# Notebook: nanobody variants modeled against a MaoC family dehydratase

The surface covered by the binder was a greasy patch with charged residues at its edges, on a MaoC family dehydratase (the sequence may be one domain of it). The binder was a nanobody, a single antibody domain that makes most of its contacts through three loops, CDR1, CDR2 and CDR3. Structures and outcomes alike were computed, not measured: they are plausible but untested predictions. Both chains are numbered sequentially from their first residue.

Target, MaoC family dehydratase: MTVIESIAGLREHVGREVAVSEWFEVKQEHIDDFAATTGDRQWIHTDPERARRESPFGTTVAHGFLTLSLLPELARQAMRVAGVRMSVNYGLNRVRFVAPVPAGAYIRGRFSLSKVEEIEGGVQAEWSVTVEREGGTKPCCVAEWLVRYYE

Starting nanobody: QVQLVESGGGPVEAGGSLRLSCAASGRTDDIFAMAWFRQAPGKEREFLSVLVWEEDLTSIADSVKGRFTMSRDPAKITVYLQMNGLKPEDTAVYYCAAPSEWAGMVFNEEEGYDDWGQGTQVTVSS

Backbone model:
Amino acid sequence: MTVIESIAGLREHVGREVAVSEWFEVKQEHIDDFAATTGDRQWIHTDPERARRESPFGTTVAHGFLTLSLLPELARQAMRVAGVRMSVNYGLNRVRFVAPVPAGAYIRGRFSLSKVEEIEGGVQAEWSVTVEREGGTKPCCVAEWLVRYYE
Amino acid sequence: QVQLVESGGGPVEAGGSLRLSCAASGRTDDIFAMAWFRQAPGKEREFLSVLVWEEDLTSIADSVKGRFTMSRDPAKITVYLQMNGLKPEDTAVYYCAAPSEWAGMVFNEEEGYDDWGQGTQVTVSS
Repeated sequence: MTVIESIAGLREHVGREVAVSEWFEVKQEHIDDFAATTGDRQWIHTDPERARRESPFGTTVAHGFLTLSLLPELARQAMRVAGVRMSVNYGLNRVRFVAPVPAGAYIRGRFSLSKVEEIEGGVQAEWSVTVEREGGTKPCCVAEWLVRYYE
Repeated sequence: QVQLVESGGGPVEAGGSLRLSCAASGRTDDIFAMAWFRQAPGKEREFLSVLVWEEDLTSIADSVKGRFTMSRDPAKITVYLQMNGLKPEDTAVYYCAAPSEWAGMVFNEEEGYDDWGQGTQVTVSS
């Protein structure tokens, strides 16, 4: 757990990797819940028996958007900014889904701070996030993530 | 982009064997997987096999399982399709393919692949 002492203290971390999360296991039940919620029930996500026969992974894989949706949880595990009244998941600049996440794989987030801009009542941070899979050589997801921190 | 060049096709008698090669060049750092497809005259392009590069894991279509195998040479950035027990119905143009990046790709459908070779003809005579 990395603790950033204040909103103002964010600026001292620009250009660096700030935090790395714990490993998170992406289970089939997580994938099934996401499929049910979003309606994306393609066999590559939801049919373990067919995936066992026809997928080179021998398993189903997570939706790219499921991996992306985990960023706030991975960040919560990895770091905290003290002195924040409210934080806002403001948006994204770029996202790439570079490699699949097989069911049962462990993933973690690496959070680097690219930019901090003053805004009315706080700051906007741009996080450069790399989501990696245990045993993989390519990231599963690369994202430029905008978070606003208000005093 | 990735450039793909197939080789090893040609005429062969029924019951014979061929080994196809597909060499990759260009921006090979981006290779996630490589696959073999074939297209017989008047037919749709048919998935045969896929190899996930980093893990060296393969999947083979049921129609050719037990006769065809896929492998790689990472030093040459090349995949192979070993075809045994060839039959006249295996006559087709054989294509090598690769996706540009992972984006919900379904491994057994041509829409999952962005880069294609020009193909190599396999002709099996009775």

On the target, the patch ran from W43 and I44 in a helix, through the loop residues P56 and F57, to V61, A99 and P100, with R133, T137 and K138 along one side. In the starting model, binder CDR2 residues V50, V52, L57 and S59 lay against P56. E54 hydrogen-bonded to T137, and E55 formed a salt bridge with R133. From CDR1, I31 made a backbone hydrogen bond to K138, and F32 met F57 and P100. From CDR3, W102 covered V61, A99 and P100, V106 met W43 and I44, and F107 met P56 and F57. Each variant below was compared with the incumbent, the best design so far.

1. When D30->Q (CDR1), E54->D (CDR2) and N108->S (CDR3) were modeled together, the complex with the target was predicted to be stabilized, and this variant became the incumbent. E54 had hydrogen-bonded to target T137; D54 kept that bond, added one from its side chain to the backbone of T137, and also touched G136. Q30 stayed only loosely near K138, as D30 had been, while S108 lost N108's slight contacts with W43, R50 and E54. Elsewhere, F32 reached V98 and A99, and W102 gained a backbone pairing with F97. The shorter acid may have suited the space beside T137, but the three mutations were not separated.

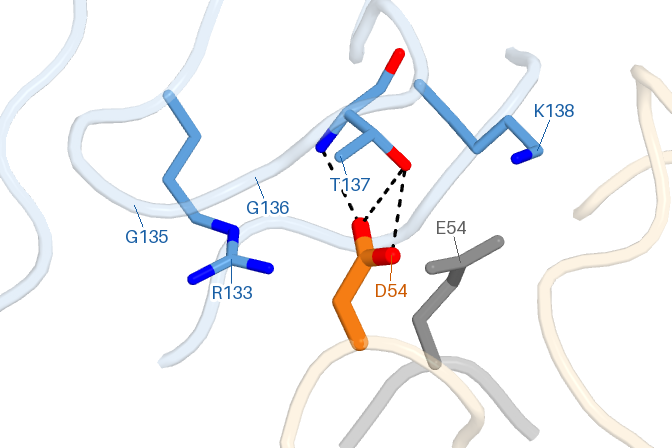
Close-up of E54->D, with the old side chain in gray, the new one in orange and target residues R133, G135, G136, T137 and K138 in blue. Only one of the repeated predictions is pictured each time, with dashes for its possible hydrogen bonds; the discussion ignores those that don't recur across predictions.

2. Under D29->W (CDR1), E55->R (CDR2) and E101->D (CDR3), the interface with the target was predicted to become much weaker, and the incumbent stayed. In the incumbent, D29 made a backbone hydrogen bond to K138, E55 formed a salt bridge with R133 and touched F57, and E101 formed a salt bridge with R96. The variant had no dependable modeled placement, so its new contacts could not be read. A likely contributor was E55->R, which set a positive charge against the positive R133.

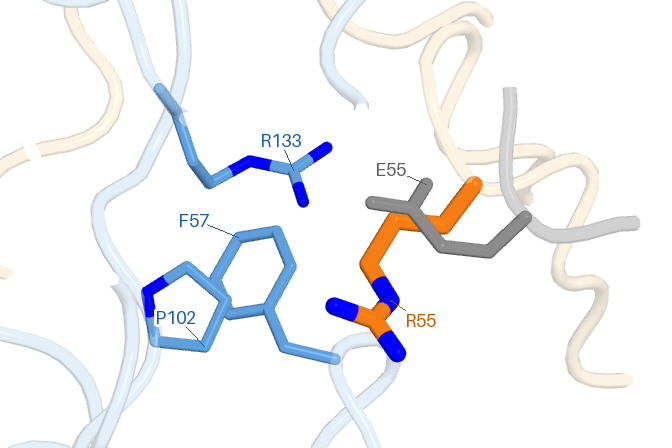
Close-up of E55->R, with target residues F57, P102 and R133.

3. The binder bearing S59->T (CDR2) and F107->L (CDR3) was predicted to engage the target far less tightly than the incumbent, which was kept. S59 had used its side chain to hydrogen-bond to the backbone of target E54 while resting on P56; F107 had covered P56 and F57. The model did not settle on a trustworthy pose for T59 and L107. Leucine is greasy but lacks the aromatic ring that F107 offered to F57, which may have mattered; the share owed to S59->T is unknown.

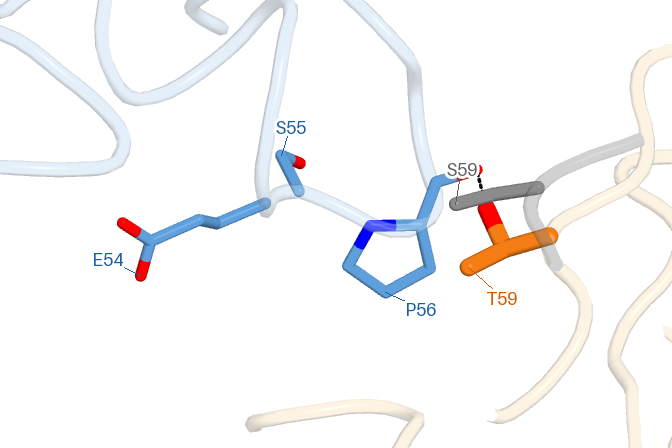
Close-up of S59->T, with target residues E54, S55 and P56.

4. The binder with L57->Y (CDR2) and E101->W, M105->L and V106->T (all CDR3) was predicted to underperform the incumbent by a wide margin, so nothing was carried forward. L57 had sat on P56, E101 had paired with R96, M105 had grazed I44, and V106 had lain against W43 and I44. How the replacements sat could not be judged from the model. One plausible cost was E101->W, which removed the negative charge facing R96, though any of the four could have contributed.

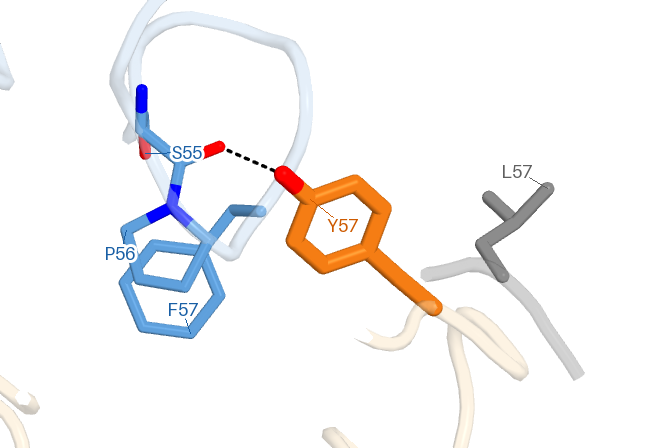
Close-up of L57->Y, with target residues S55, P56 and F57.

5. In our computational screen, V50->I (CDR2) with W102->L and V106->M (CDR3) was predicted to weaken binding, plainly rather than drastically, and the incumbent stood. V50 had touched P56, and V106 had met W43 and I44. W102 had covered H45, V61, H63, A99 and P100, besides pairing through its backbone with F97 and V98. The new contacts were not resolved. Leucine offers much less surface than tryptophan, so thinner cover at W102 may explain part of the loss.

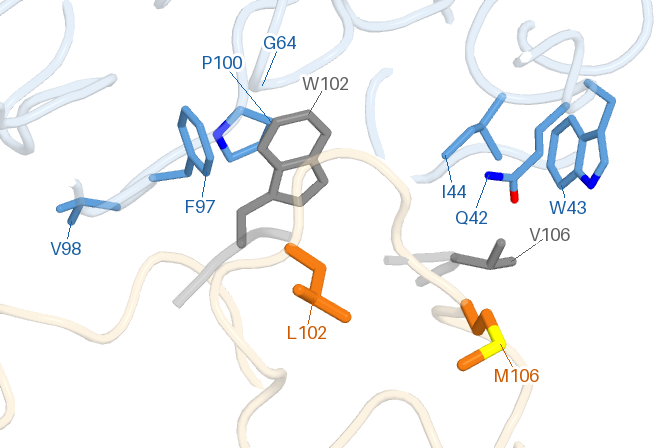
Close-up of W102->L and V106->M, with target residues Q42, W43, I44, G64, F97, V98 and P100.

6. With D29->N (CDR1) and T58->I (CDR2) introduced, the predicted affinity of the binder for the target fell sharply, and the incumbent was retained. D29 had made a backbone hydrogen bond to K138, a bond that does not depend directly on its side chain, and T58 had only brushed P56. No reliable pose emerged for N29 or I58. Asparagine lacks aspartate's negative charge, which may have favored the neighborhood of the positive K138, but these modest contacts do not account for so large a drop.

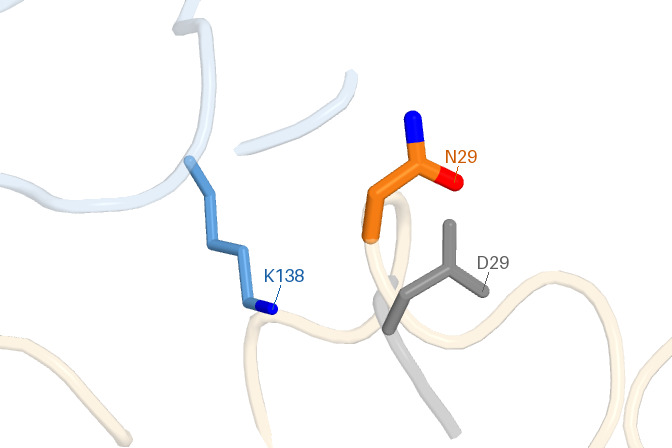
Close-up of D29->N, with target residue K138.

7. When D29->Y (CDR1), T58->M (CDR2) and M105->I (CDR3) were modeled, the complex with the target was predicted to be strongly destabilized, leaving the incumbent in place. D29 again stood for the backbone hydrogen bond to K138, while T58 lay at the edge of P56 and M105 at the edge of I44. The replacements could not be placed with confidence. Tyrosine is far bulkier than aspartate and carries no charge, a poor exchange beside K138 perhaps, but the three effects remained tangled.

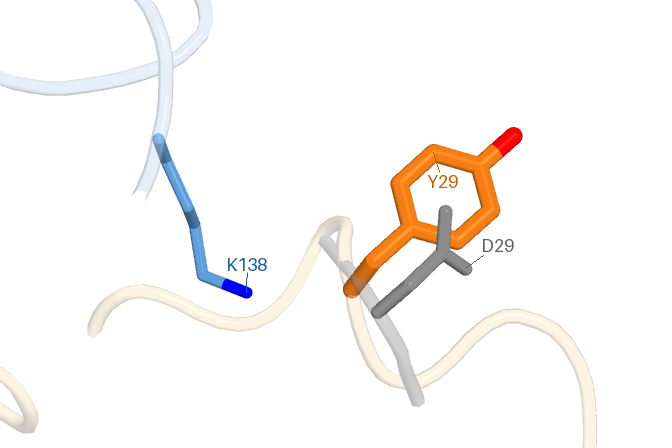
Close-up of D29->Y, with target residue K138.

8. Under A103->G and V106->A, both in CDR3, the interface with the target was predicted to become much stronger, and this variant became the incumbent. V106 had touched W43 and I44; A106 kept only W43. Position 103 remained a light neighbor of F97 before and after. Elsewhere, E101 gained contact with V98. A count of contacts at the mutated sites would not have foretold this gain. The smaller side chains may have let CDR3 settle more easily, but the pair was not split.

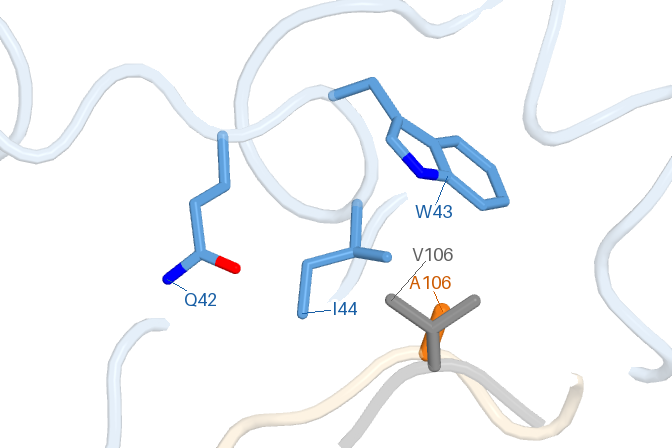
Close-up of V106->A, with target residues Q42, W43 and I44.

9. The binder bearing D29->E (CDR1), V50->P (CDR2), and W102->Y and G104->M (CDR3) was predicted to engage the target far less tightly than the incumbent, which stayed. D29 now lay only loosely near K138, V50 touched P56, and G104 skirted Q42 and I44. W102 covered H45, V61, A99 and P100 and paired through its backbone with F97 and V98. The variant's own contacts were unclear. Tyrosine keeps an aromatic ring but is smaller and more polar than tryptophan, a possible loss against this greasy surface.

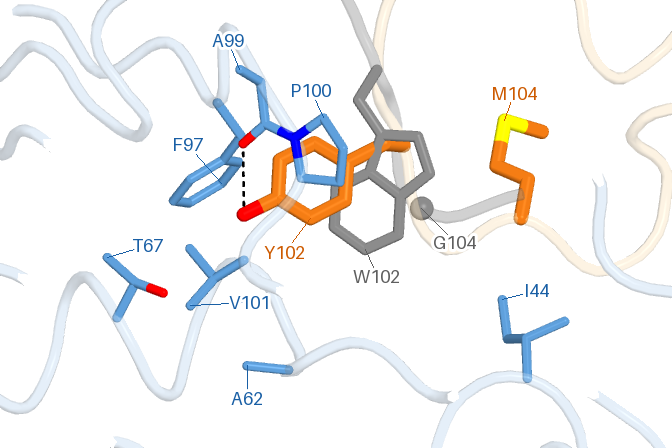
Close-up of W102->Y and G104->M, with target residues I44, A62, T67, F97, A99, P100 and V101.

10. The binder with V52->Y (CDR2) and G103->D and F107->E (CDR3) was predicted to underperform the incumbent heavily, and was set aside. V52 and F107 had both lain against P56 and F57, and G103 had come close to F97. The model gave no usable view of the new side chains. Placing a charged glutamate where phenylalanine had met greasy P56 and F57 was a likely cost, though not an isolated one.

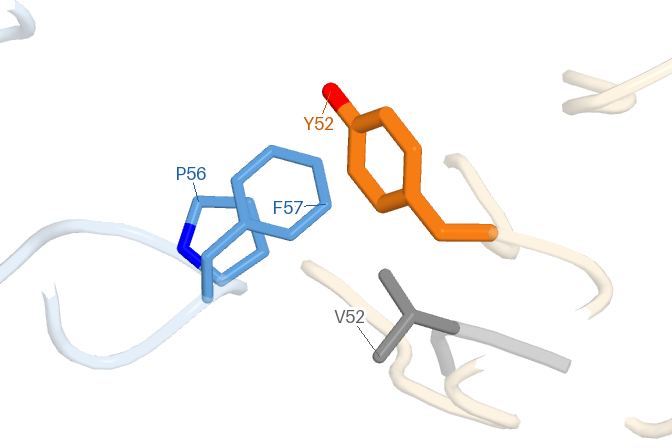
Close-up of V52->Y, with target residues P56 and F57.

11. In our computational screen, Q30->E and F32->L (CDR1) with S59->I (CDR2) was predicted to weaken binding greatly, and the incumbent remained. Q30 had hovered near K138, F32 had covered V98, A99 and P100, and S59 had hydrogen-bonded through its side chain to the backbone of E54 while touching P56. The new arrangement was not resolved. Isoleucine has no hydroxyl to replace serine's hydrogen bond, a plausible part of the loss alongside the missing ring at position 32.

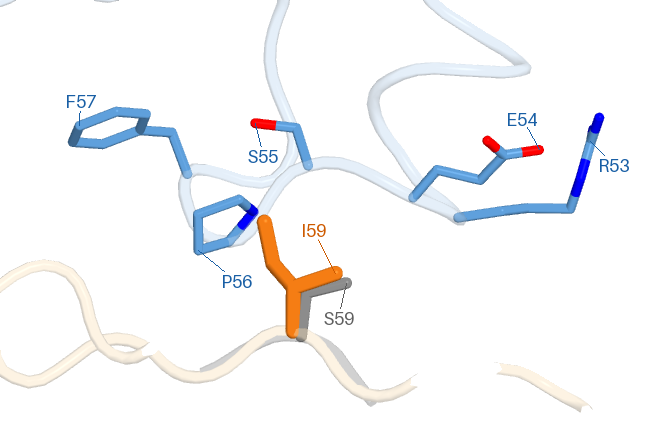
Close-up of S59->I laid onto the earlier design's pose, with target residues R53, E54, S55, P56 and F57.

12. With Q30->D (CDR1), D54->E (CDR2), and A106->I and E109->D (CDR3) introduced, the predicted affinity of the binder for the target fell sharply, and the incumbent was kept. This time the contacts could be read. E54 kept a hydrogen bond to T137 but lost the one to its backbone and the touch on G136. I106 reached I44 as well as W43, and D30 still hovered near K138; position 109 touched nothing before or after. L57 gained F57 and W102 gained F97, while E55 lost F57 and E101 lost its packing against R96 and V98. The longer acid at 54 may have fitted less well, but so large a drop is not fully explained.

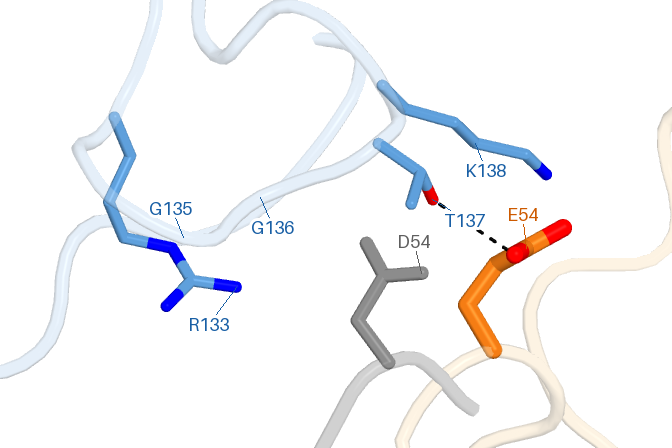
Close-up of D54->E, with target residues R133, G135, G136, T137 and K138.

13. When W102->I and M105->Y, both in CDR3, were modeled, the complex with the target was predicted to be strongly destabilized, and the incumbent held. W102 had covered H45, V61, A99 and P100 and paired through its backbone with F97 and V98; M105 had only grazed I44. Where the new residues would sit was uncertain. Isoleucine is greasy but much smaller than tryptophan, so lost coverage is a reasonable inference, with the effect of Y105 left open.

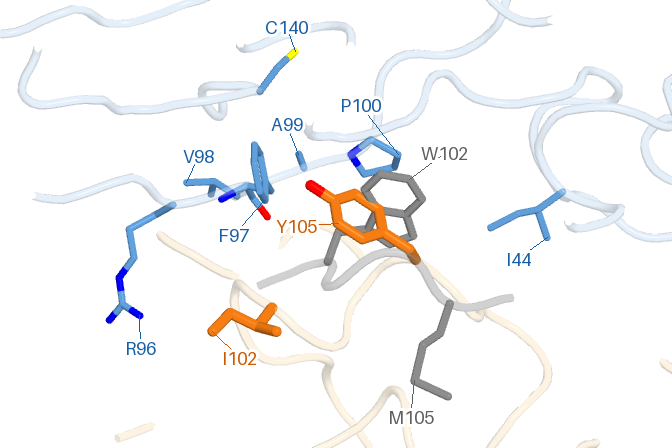
Close-up of W102->I and M105->Y laid onto the earlier design's pose, with target residues I44, R96, F97, V98, A99, P100 and C140.

14. Under D29->N and I31->L (CDR1) with G104->I (CDR3), the interface with the target was predicted to become much weaker, so the incumbent went on unchanged. D29 had lain near K138, I31 had made its backbone hydrogen bond to K138, and G104 had skirted Q42 and I44. No trustworthy contacts could be assigned afterward. Glycine has no side chain, so isoleucine may have crowded a close approach there, though this was not tested alone.

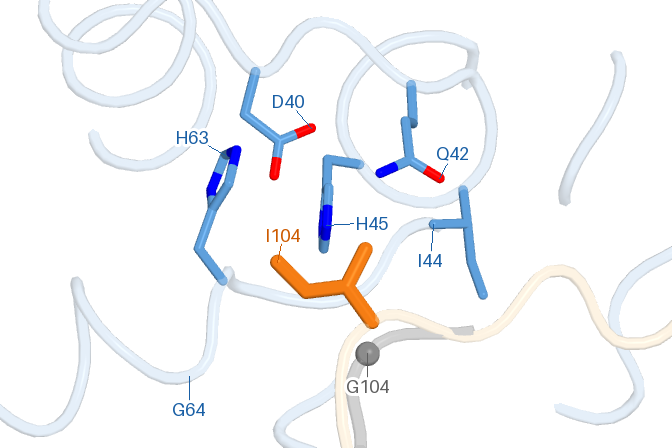
Close-up of G104->I, with target residues D40, Q42, I44, H45, H63 and G64.

15. The binder bearing D56->N (CDR2) and P99->V, S100->E and M105->A (CDR3) was predicted to engage the target more tightly than the incumbent, and it took over that place. Positions 56, 99 and 100 touched no target residue before or after, and position 105 merely grazed I44 in both. Elsewhere, L57 gained F57 and G103 gained a backbone pairing with F97. Against that, D54 lost G136 and its bond to the T137 backbone, E55 lost F57, and D62 came close to the like-charged E54 of the target. These mixed changes do not explain the gain.

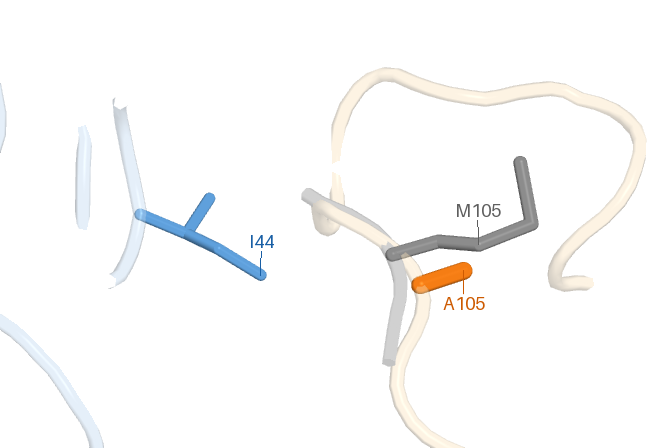
Close-up of M105->A, with target residue I44.

16. The binder with V52->W (CDR2) and E101->A, W102->I and F107->W (CDR3) was predicted to underperform the incumbent by a wide margin, and was not carried forward. V52 and F107 had shared P56 and F57. E101 had formed a salt bridge with R96 and touched V98, and W102 had covered V61, A99 and P100 while pairing through its backbone with V98. The variant's pose was too uncertain to interpret. Alanine cannot supply the charge that E101 offered R96, one probable loss among several.

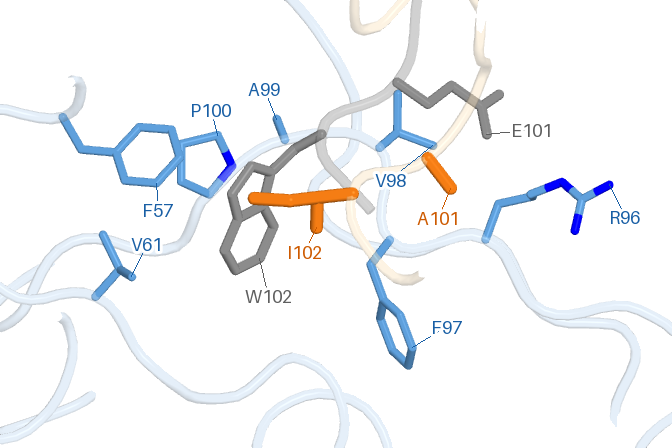
Close-up of W102->I and E101->A, with target residues F57, V61, R96, F97, V98, A99 and P100.

17. In our computational screen, E110->P and E111->G, both in CDR3, were predicted to leave binding about unchanged, and the incumbent was kept. Neither position touched the target before or after mutation. That distance fits the flat result, even though proline and glycine differ greatly from glutamate in charge and backbone freedom.

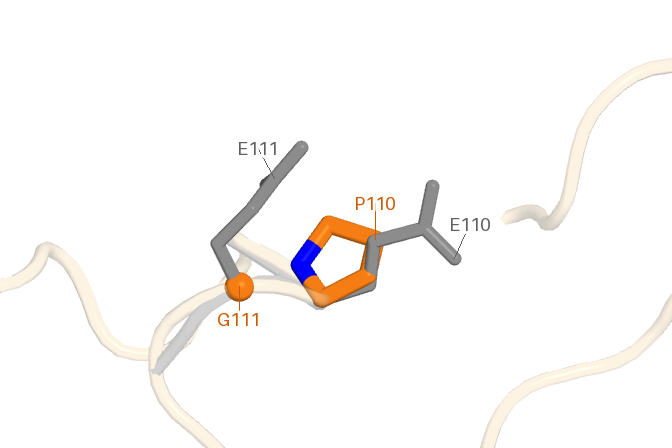
Close-up of E110->P and E111->G, with no target residue near enough to be drawn.

The best design overall was therefore variant 15, predicted to be far better than the starting nanobody. It combined the mutations of variants 1, 8 and 15, and its interface was modeled with confidence.

Final nanobody: QVQLVESGGGPVEAGGSLRLSCAASGRTDQIFAMAWFRQAPGKEREFLSVLVWDENLTSIADSVKGRFTMSRDPAKITVYLQMNGLKPEDTAVYYCAAVEEWGGAAFSEEEGYDDWGQGTQVTVSS

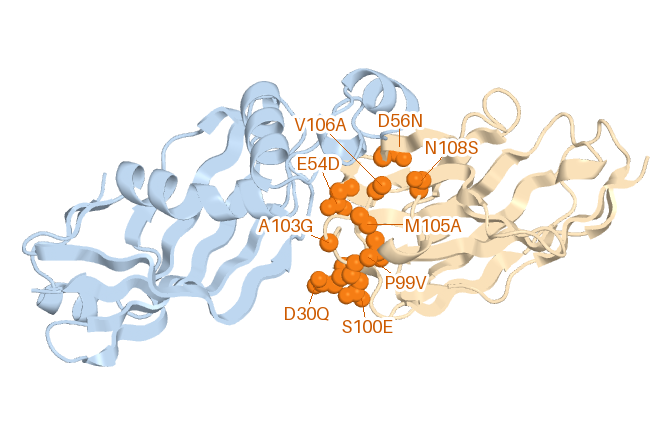
The whole final complex, with the target in pale blue, the binder in pale orange and the side chains that differ from the start as orange spheres.

What this target wants, as far as the predictions favor anything, is a greasy center held in place by well-matched charges. W102 should stay a tryptophan over V61, A99 and P100: leucine, tyrosine and isoleucine all appeared in weaker variants, always in company. F107 and V52 suit P56 and F57, and the replacements tried at both, larger or polar ones included, came with large losses. F32 should probably keep its ring, and S59 its small hydroxyl side chain, since even threonine appeared in a much weaker variant.

Acids are favored opposite the target's basic residues: E55 facing R133 and E101 facing R96. At position 54, beside T137 and K138, both comparisons leaned toward aspartate over glutamate. D29 is best left alone, although its contacts do not show why. Near W43 and I44, small side chains look favored, with alanine at 106 and 105 and glycine at 103 and 104, but none was tested singly. Positions 110 and 111 appear free to vary, at least as the pair tried.

The changes to avoid are reversed charge at R133, lost charge at R96, polar or charged groups against P56 and F57, and bulk in the tight stretch of CDR3. Because almost every variant joined several mutations, single changes would be the most useful next comparison.